# Walking a nanobody interface on an L,D-transpeptidase, one substitution at a time

The surface in question is a patch of loops, heavy in acidic side chains, with a small greasy spot in the middle and one strand at its edge. It belongs to an L,D-transpeptidase family protein from Halocynthiibacter (the chain shown may be a single domain of it), and the binder covering it is a nanobody. Enzymes of this family typically cross-link peptidoglycan in bacterial cell walls.

Target: MSTRDLVVTKWGARFGGRYLPCSIGRSGFTENKQEGDGATPVTPMRILSGFYRPDRISPPPLPFEMKPIGPRDIWSDDITDPLYNHLRKLPEPEYSHEKLRRSDPLYDLVLVTDYNYPNATAGAGSAIFVHIWRKRRYPTEGCIAFERQNLLWILEHWTERSRIAIRP

Starting nanobody: QVQLVESGGGLVQAGGSLRLSCAASGSLSSYRNMGWYRQAPGKERELVAAINIRSGYIYYADSVKGRFTISRDNAKNTVYLQMNSLKPEDTAVYYCAARLIDSKYYYWGQGTQVTVSS

The predicted pose of the binder on its target:
Amino acid sequence: MSTRDLVVTKWGARFGGRYLPCSIGRSGFTENKQEGDGATPVTPMRILSGFYRPDRISPPPLPFEMKPIGPRDIWSDDITDPLYNHLRKLPEPEYSHEKLRRSDPLYDLVLVTDYNYPNATAGAGSAIFVHIWRKRRYPTEGCIAFERQNLLWILEHWTERSRIAIRP
Amino acid sequence: QVQLVESGGGLVQAGGSLRLSCAASGSLSSYRNMGWYRQAPGKERELVAAINIRSGYIYYADSVKGRFTISRDNAKNTVYLQMNSLKPEDTAVYYCAARLIDSKYYYWGQGTQVTVSS
């Protein structure tokens, strides 16, 4: 039986027999990811959980937990942080982070992969998400991104057995 | 723009010590964090130690805790890695890396070889 895997290449992605344009890291793919390198890691990944803007989008039923984004939700990208590559809450005056609640639509729907998570090796890369792209094929810092409706379609067909496969 | 110059590498016997230096262009206050990575032949580059410049918080990899100490000298715009009780497993090219306050990008030095012989 064919798996329902999301197969990501530099030309786009395939899922459920459909070709979907996608964005990858500005530095392409890497087999040796490091924090800040701008590259998408070459490794199979699972989606473990996700976040969404309840005022902007409704995710479909999924085999993993989806949480509404709170106003103080942040994700640590600081290699000196004991909670590197984990959810934290504001205020956070000491460690660098990105806000999950954004004014742009990038994180209206955000899926957390198992790349370097939940057991994180400091410096090996953080916040490898699947999310909504800034615009068609606009590069990310390492995440995989799709047009909003395409990402919703992927999730509507996502199964417990589905994986992300990277083919450089 | 940003330049990082490592020094202090070399050959040392097991049990010995070395002190690596990373001289940064411009004030250390321009950086969010600085640290030391290493890459041994056939292995992935790994973070060894890092310091958050503003807060002073420090990370050490488990493999070096108690043996290595990261420190800085703001007047000289330099970050140091004191490496004590060196083991053959510490043999690697050591790279200084730094991240500017307003950037997600890291700048890298050219690397300095550390070789620990039995």

Numbering simply runs along each chain as shown, so the nanobody numbers are not a standard antibody scheme. Every structure here is modelled and every effect on binding is computed; none of it has been measured.

In the starting model, the binder's R99 forms a salt bridge with target D77 and hydrogen-bonds to S96, while its K104 pairs with target E98. The binder's N33, L47, A50 and Y106 gather around target I79, the greasy spot. CDR2 reaches D78, T80, E94 and Y95. Each mutant below is compared with the baseline, meaning the best design so far.

## CDR3 and CDR1 over the acidic loops

Basically, R99N/Y106K pushes predicted binding sharply downward, so the baseline stays. In the baseline, R99 holds target D77 and S96, and Y106 packs against target E35 and I79. The mutant has no reliable modelled placement, so its new contacts can't be read. Asparagine carries no charge to pair with D77, which probably hurts, but the two substitutions aren't separated here.

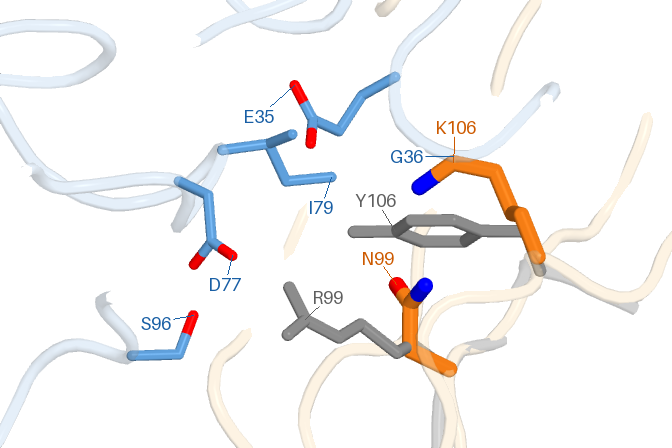
Close-up of R99N and Y106K laid onto the earlier design's pose, old side chains gray, new ones orange, and target residues E35, G36, D77, I79 and S96 blue. Throughout, dashed lines are the polar contacts of just the one model drawn; a bond that most other predictions lack is treated as absent in the text.

The binder bearing N33Y/Y105P is predicted to underperform the baseline by a wide margin, and it isn't carried forward. N33, in CDR1, packs on target I79; Y105, in CDR3, packs on target R26 and hydrogen-bonds to it. Again the model can't place the mutant with confidence. Tyrosine is much bulkier than asparagine and proline gives up an aromatic ring, so either change could plausibly be responsible.

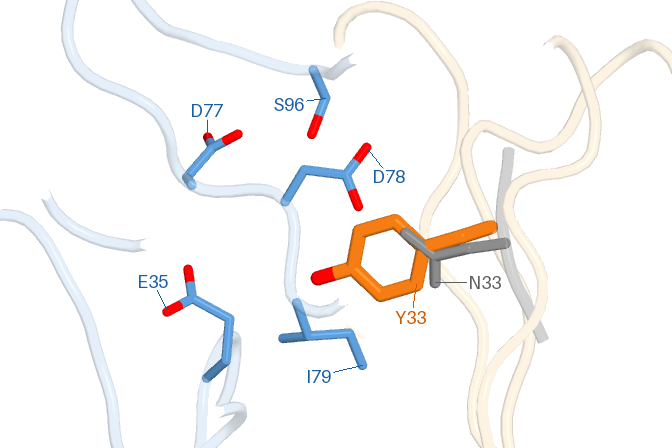
Close-up of N33Y, with target residues E35, D77, D78, I79 and S96.

In the Y105P mutant, the predicted bond with the target is about as strong as in the baseline, which stays unchanged. Proline loses both contacts with target R26 and only brushes G36. Meanwhile R99 adds a salt bridge with target E35, and R45 stops packing on Q34. The new charge pair may offset what the tyrosine gave. Since proline alone costs little, N33Y, or its combination with Y105P, becomes the likelier problem in the previous mutant.

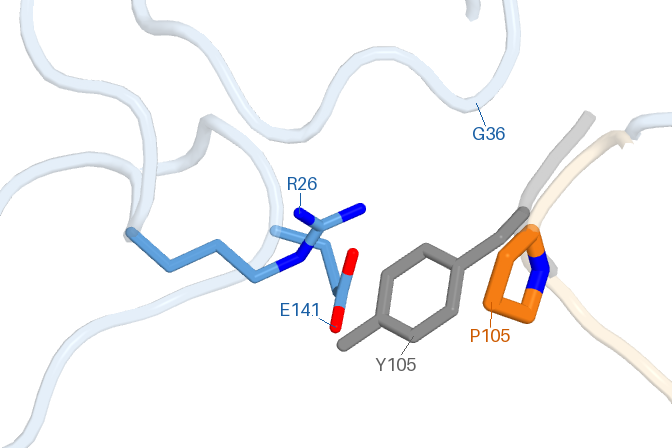
Close-up of Y105P, with target residues R26, G36 and E141.

R99Y on its own drives predicted binding far downward, and the baseline holds. This isolates the position: the arginine that bridged to target D77 and hydrogen-bonded to S96 is gone, and no dependable pose replaces it. Tyrosine can hydrogen-bond and pack, but it has no positive charge to offer D77, and that is the likeliest reason for the loss.

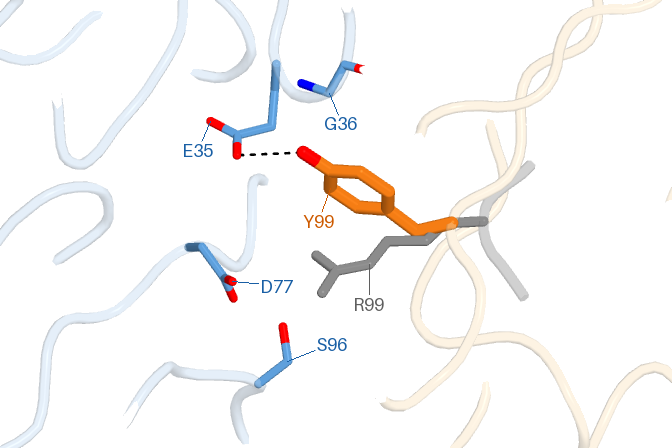
Close-up of R99Y, with target residues E35, G36, D77 and S96.

## CDR2 beside E94 and Y95, and the CDR3 lysine

The binder bearing Y57W/K104E falls far short of the baseline in the prediction, and is dropped. Y57 sits in CDR2, packed on target E94 and Y95; K104 sits in CDR3, in a salt bridge with target E98. The mutant's pose is too uncertain to read. Glutamate at 104 would put like charges face to face, a plausible reason for the loss, though the tryptophan can't be cleared.

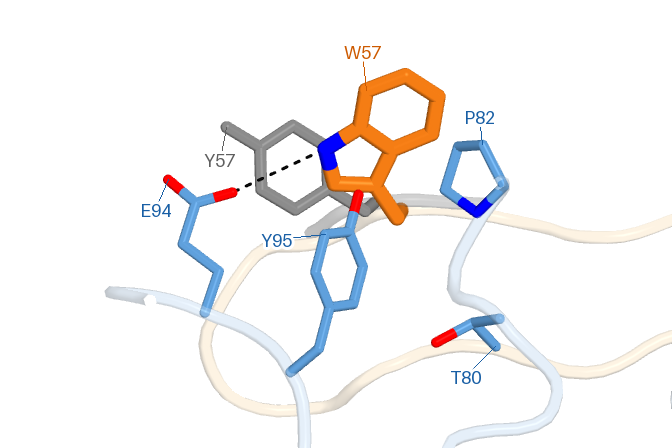
Close-up of Y57W, with target residues T80, P82, E94 and Y95.

In the I58T mutant, the bond with the target is predicted to be stronger than in the baseline, so I58T is carried forward. I58 had no steady contact with the target, and T58 merely grazes T80. Elsewhere, Y105 picks up packing and a hydrogen bond with target E141, while R45 loses its packing on Q34. The substitution acts alone, so the credit is its own, but these contacts don't clearly explain it.

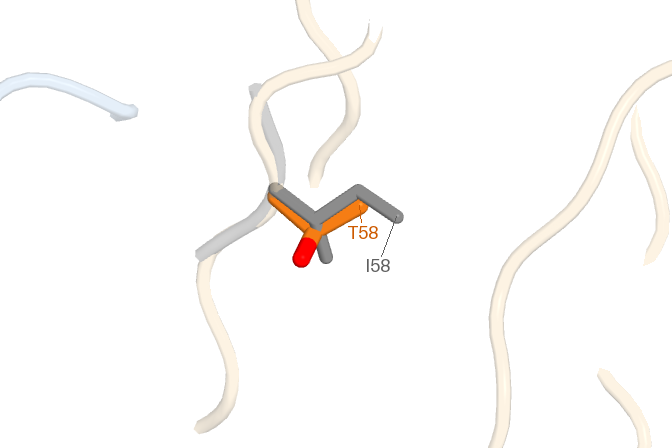
Close-up of I58T, where no target residue is close enough to be drawn.

## CDR3 and CDR1 again

R99W/Y105K sends predicted binding steeply downward, and the baseline stays put. It held R99 against target D77 and S96, with Y105 on R26 and E141. No trustworthy pose emerges for the mutant. Tryptophan, like the asparagine and tyrosine tried earlier, lacks the charge to pair with D77, which likely matters; what the lysine contributes can't be told apart.

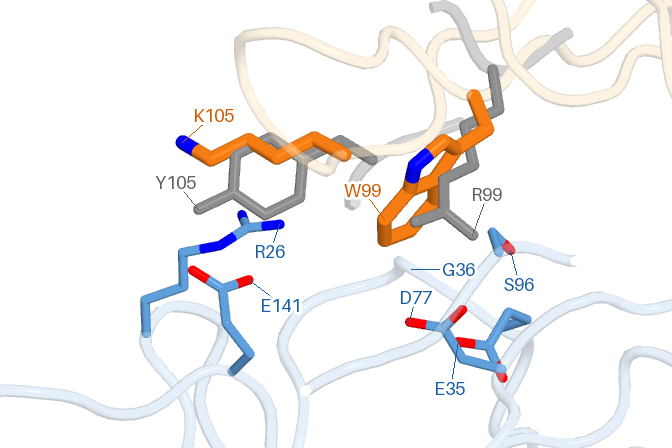
Close-up of R99W and Y105K, with target residues R26, E35, G36, D77, S96 and E141.

The binder bearing N33F/Y105R is also predicted to do far worse than the baseline, and is set aside. In this baseline, N33 hydrogen-bonds to target D78, and Y105 still touches R26 and E141. The mutant can't be placed confidently. Phenylalanine's side chain can't hydrogen-bond to D78, so a polar contact is probably lost, but arginine arriving near target R26 may share the blame.

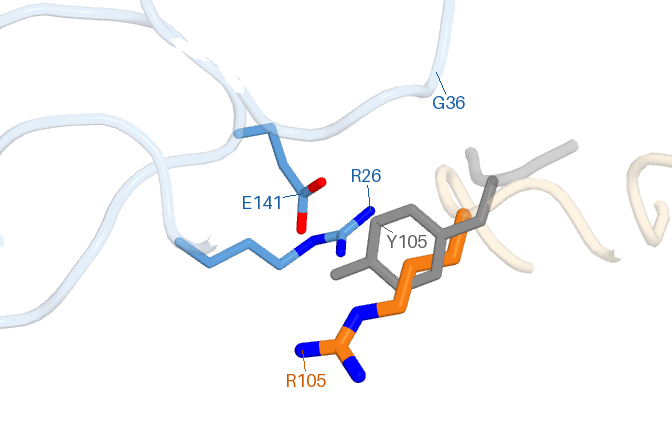
Close-up of Y105R, with target residues R26, G36 and E141.

## CDR2 and its neighbors

In the R54K/Y57K mutant, the predicted bond with the target is stronger than in the baseline, and both substitutions are kept. R54 only grazed target E94, and K54 has no steady contact. Y57 packed on E94 and Y95; K57 packs on E94 and forms a salt bridge with it. S55 also gains a hydrogen bond to E94 and Y37 packs on Q34, while Y105 lets go of E141. The new charge pair is a sensible explanation, though the two lysines arrive together.

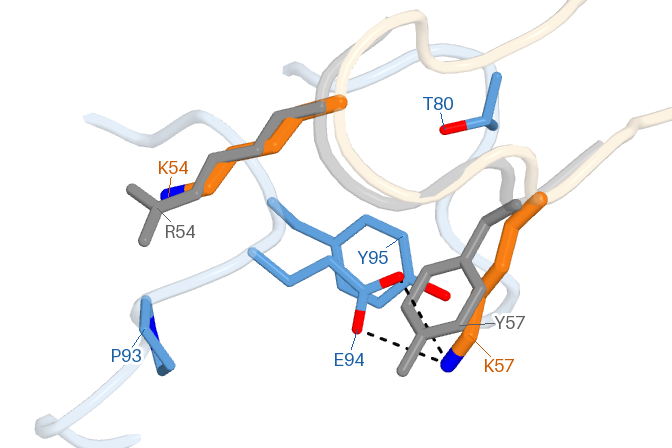
Close-up of R54K and Y57K, with target residues T80, P93, E94 and Y95.

Basically, N33L alone pushes predicted binding far downward, and the baseline stays. The contacts don't make this obvious. L33 still packs on target I79, as N33 did; N52 gains a hydrogen bond to D78, K57 packs on Y95, and Y106 packs on G36. What disappears is Y37's packing on Q34 and a hydrogen bond from R45's backbone to Q34. Perhaps a purely nonpolar side chain is a poor fit so close to acidic D78.

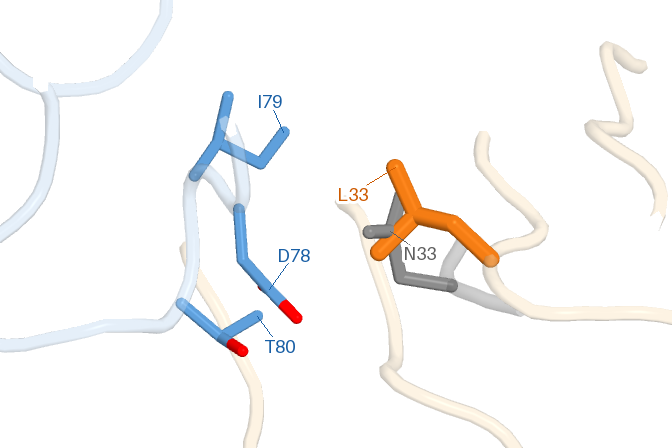
Close-up of N33L, with target residues D78, I79 and T80.

The binder bearing Y59G/Y105R underperforms the baseline in the prediction, plainly but not drastically, and isn't kept. Y59 packed on target A122, whereas G59 just skims T80. Y105 packed on R26, whereas R105 makes only loose contact with R26 and G36. N52 gains a hydrogen bond to D78, and S55 loses its own to E94. Glycine has no side chain with which to cover A122, a likely cost, but the arginine's share is unknown.

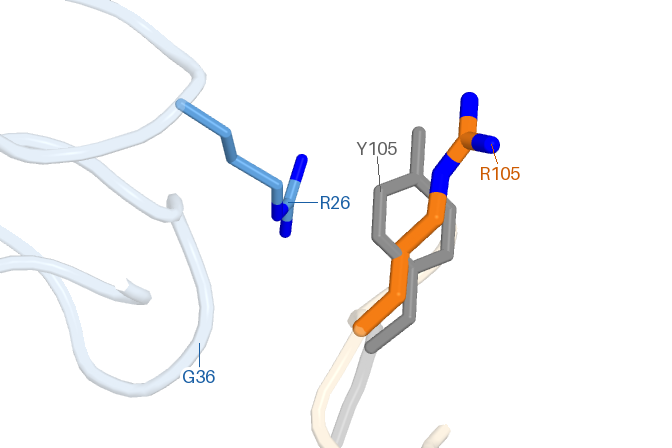
Close-up of Y105R, with target residues R26 and G36.

In the N52R/S55L mutant, the bond with the target is predicted to be much weaker than in the baseline, which remains in place. N52 lies loosely against target D78, T80 and E94, and S55 packs on E94 and hydrogen-bonds to it. The mutant yields no pose worth interpreting. Leucine is nonpolar and can't replace a hydrogen bond to E94, which may contribute, but the larger, charged R52 arrives with it.

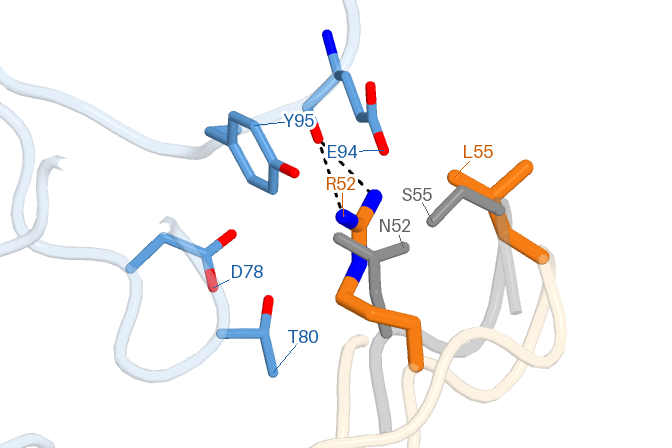
Close-up of N52R and S55L, with target residues D78, T80, E94 and Y95.

## CDR1, CDR2 and CDR3 together

R32K/S55T moves predicted binding downward, a plain loss rather than a large one, and the baseline stays. K32 packs on target S96 just as R32 did. T55 keeps its packing on E94 but not the hydrogen bond. K57 shifts its packing from E94 to Y95, and R99 gains a hydrogen bond to the backbone of D77. These mixed changes don't settle the cause, and neither substitution can be singled out.

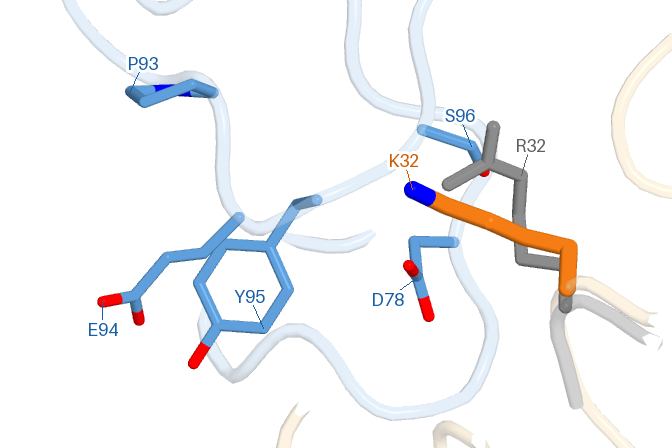
Close-up of R32K, with target residues D78, P93, E94, Y95 and S96.

The binder bearing I53L/L100R is predicted to outperform the baseline, and both substitutions go forward. Neither position, in CDR2 or CDR3, steadily touches the target before or after. Around them, N52 gains a hydrogen bond to target D78, K57 moves its packing from E94 to Y95, and S55 loses its hydrogen bond to E94. That last loss evidently isn't fatal in itself. The contacts don't say which substitution helps, or how.

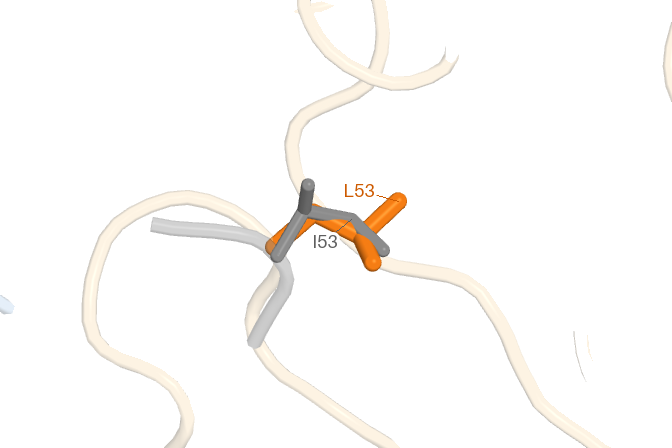
Close-up of I53L, where no target residue is close enough to be drawn.

In the N33Y/A50I mutant, the predicted bond with the target is far weaker than in the baseline, so neither substitution is kept. Curiously, Y33 keeps the hydrogen bond to target D78 and adds packing there, and I50 still packs on I79. But L47 loses I79 and A122, and Y106 trades I79 for G36. Two bulkier side chains probably crowd this spot and displace their neighbors, though the model can't apportion the effect.

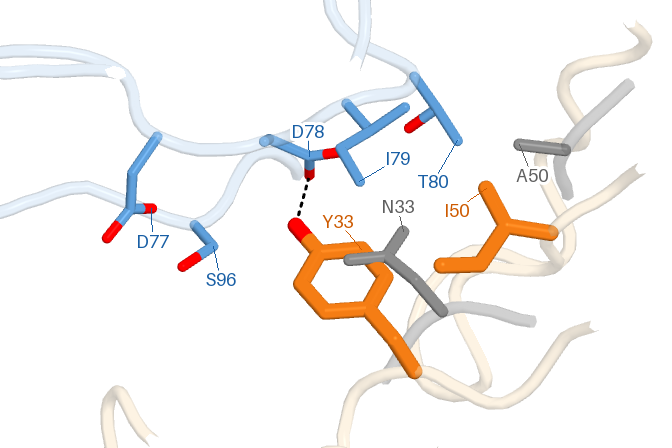
Close-up of N33Y and A50I, with target residues D77, D78, I79, T80 and S96.

Basically, K54V/Y105W pushes predicted binding upward, and both substitutions join the baseline. K54 had only grazed target P93, and V54 has no steady contact. W105 keeps the packing on R26 and extends it to D37, while Y106 gains a backbone-to-backbone hydrogen bond with G36. Tryptophan's larger aromatic surface may well account for the wider packing, but the valine comes along, so the credit stays shared.

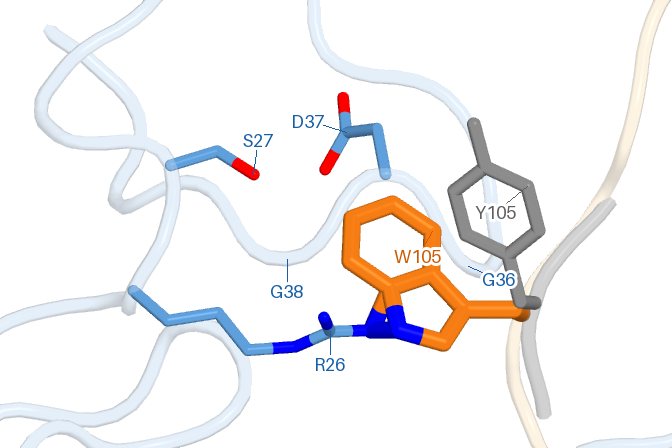
Close-up of Y105W, with target residues R26, S27, G36, D37 and G38.

This last mutant is the best design overall, and its predicted binding is far better than the start's. It carries I53L, R54V, Y57K, I58T, L100R and Y105W.

Final nanobody: QVQLVESGGGLVQAGGSLRLSCAASGSLSSYRNMGWYRQAPGKERELVAAINLVSGKTYYADSVKGRFTISRDNAKNTVYLQMNSLKPEDTAVYYCAARRIDSKWYYWGQGTQVTVSS

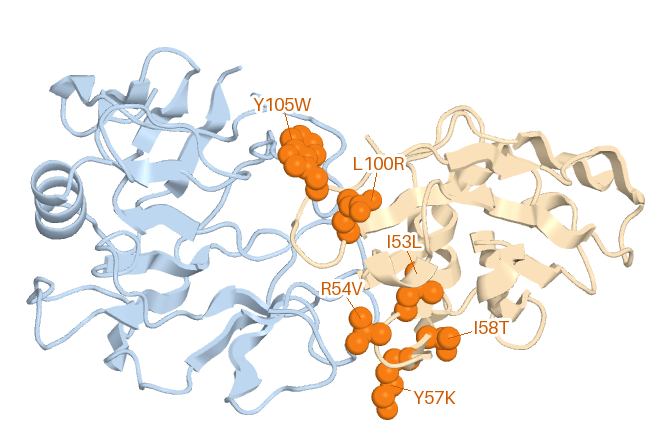
The whole final complex, target pale blue and binder pale orange, with the side chains that differ from the start shown as orange spheres.

## What this target wants from a binder

The predictions favor positive charge aimed at the acidic loops. R99 is the clearest case: asparagine, tyrosine and tryptophan all go with large predicted losses, and tyrosine does so alone. Keep the arginine, which meets target D77 and S96. K104 opposite E98 follows the same logic, though its reversal to glutamate was tried only alongside Y57W. K57 opposite E94 looks favorable too, but it arrived with R54K.

Around target I79, the predictions favor a compact, polar N33 beside a small A50. Leucine at 33 does badly alone, and tyrosine and phenylalanine do badly in company. Bulk at 50 is suspect but not isolated. Y59 over A122 and the N52 and S55 pair near D78 and E94 are best left alone, on similarly shared evidence.

Position 105 is more forgiving. Proline is roughly neutral by itself, and tryptophan over R26 appears in an improved mutant. Lysine and arginine, which bring positive charge toward R26, appear only in losing pairs, so avoiding them is reasonable rather than proven.

Finally, positions without steady target contact still matter. I58T helps alone in the prediction, and I53L/L100R helps as a pair, with no clear contact to explain either. Changes at such positions are worth testing, without assuming a mechanism.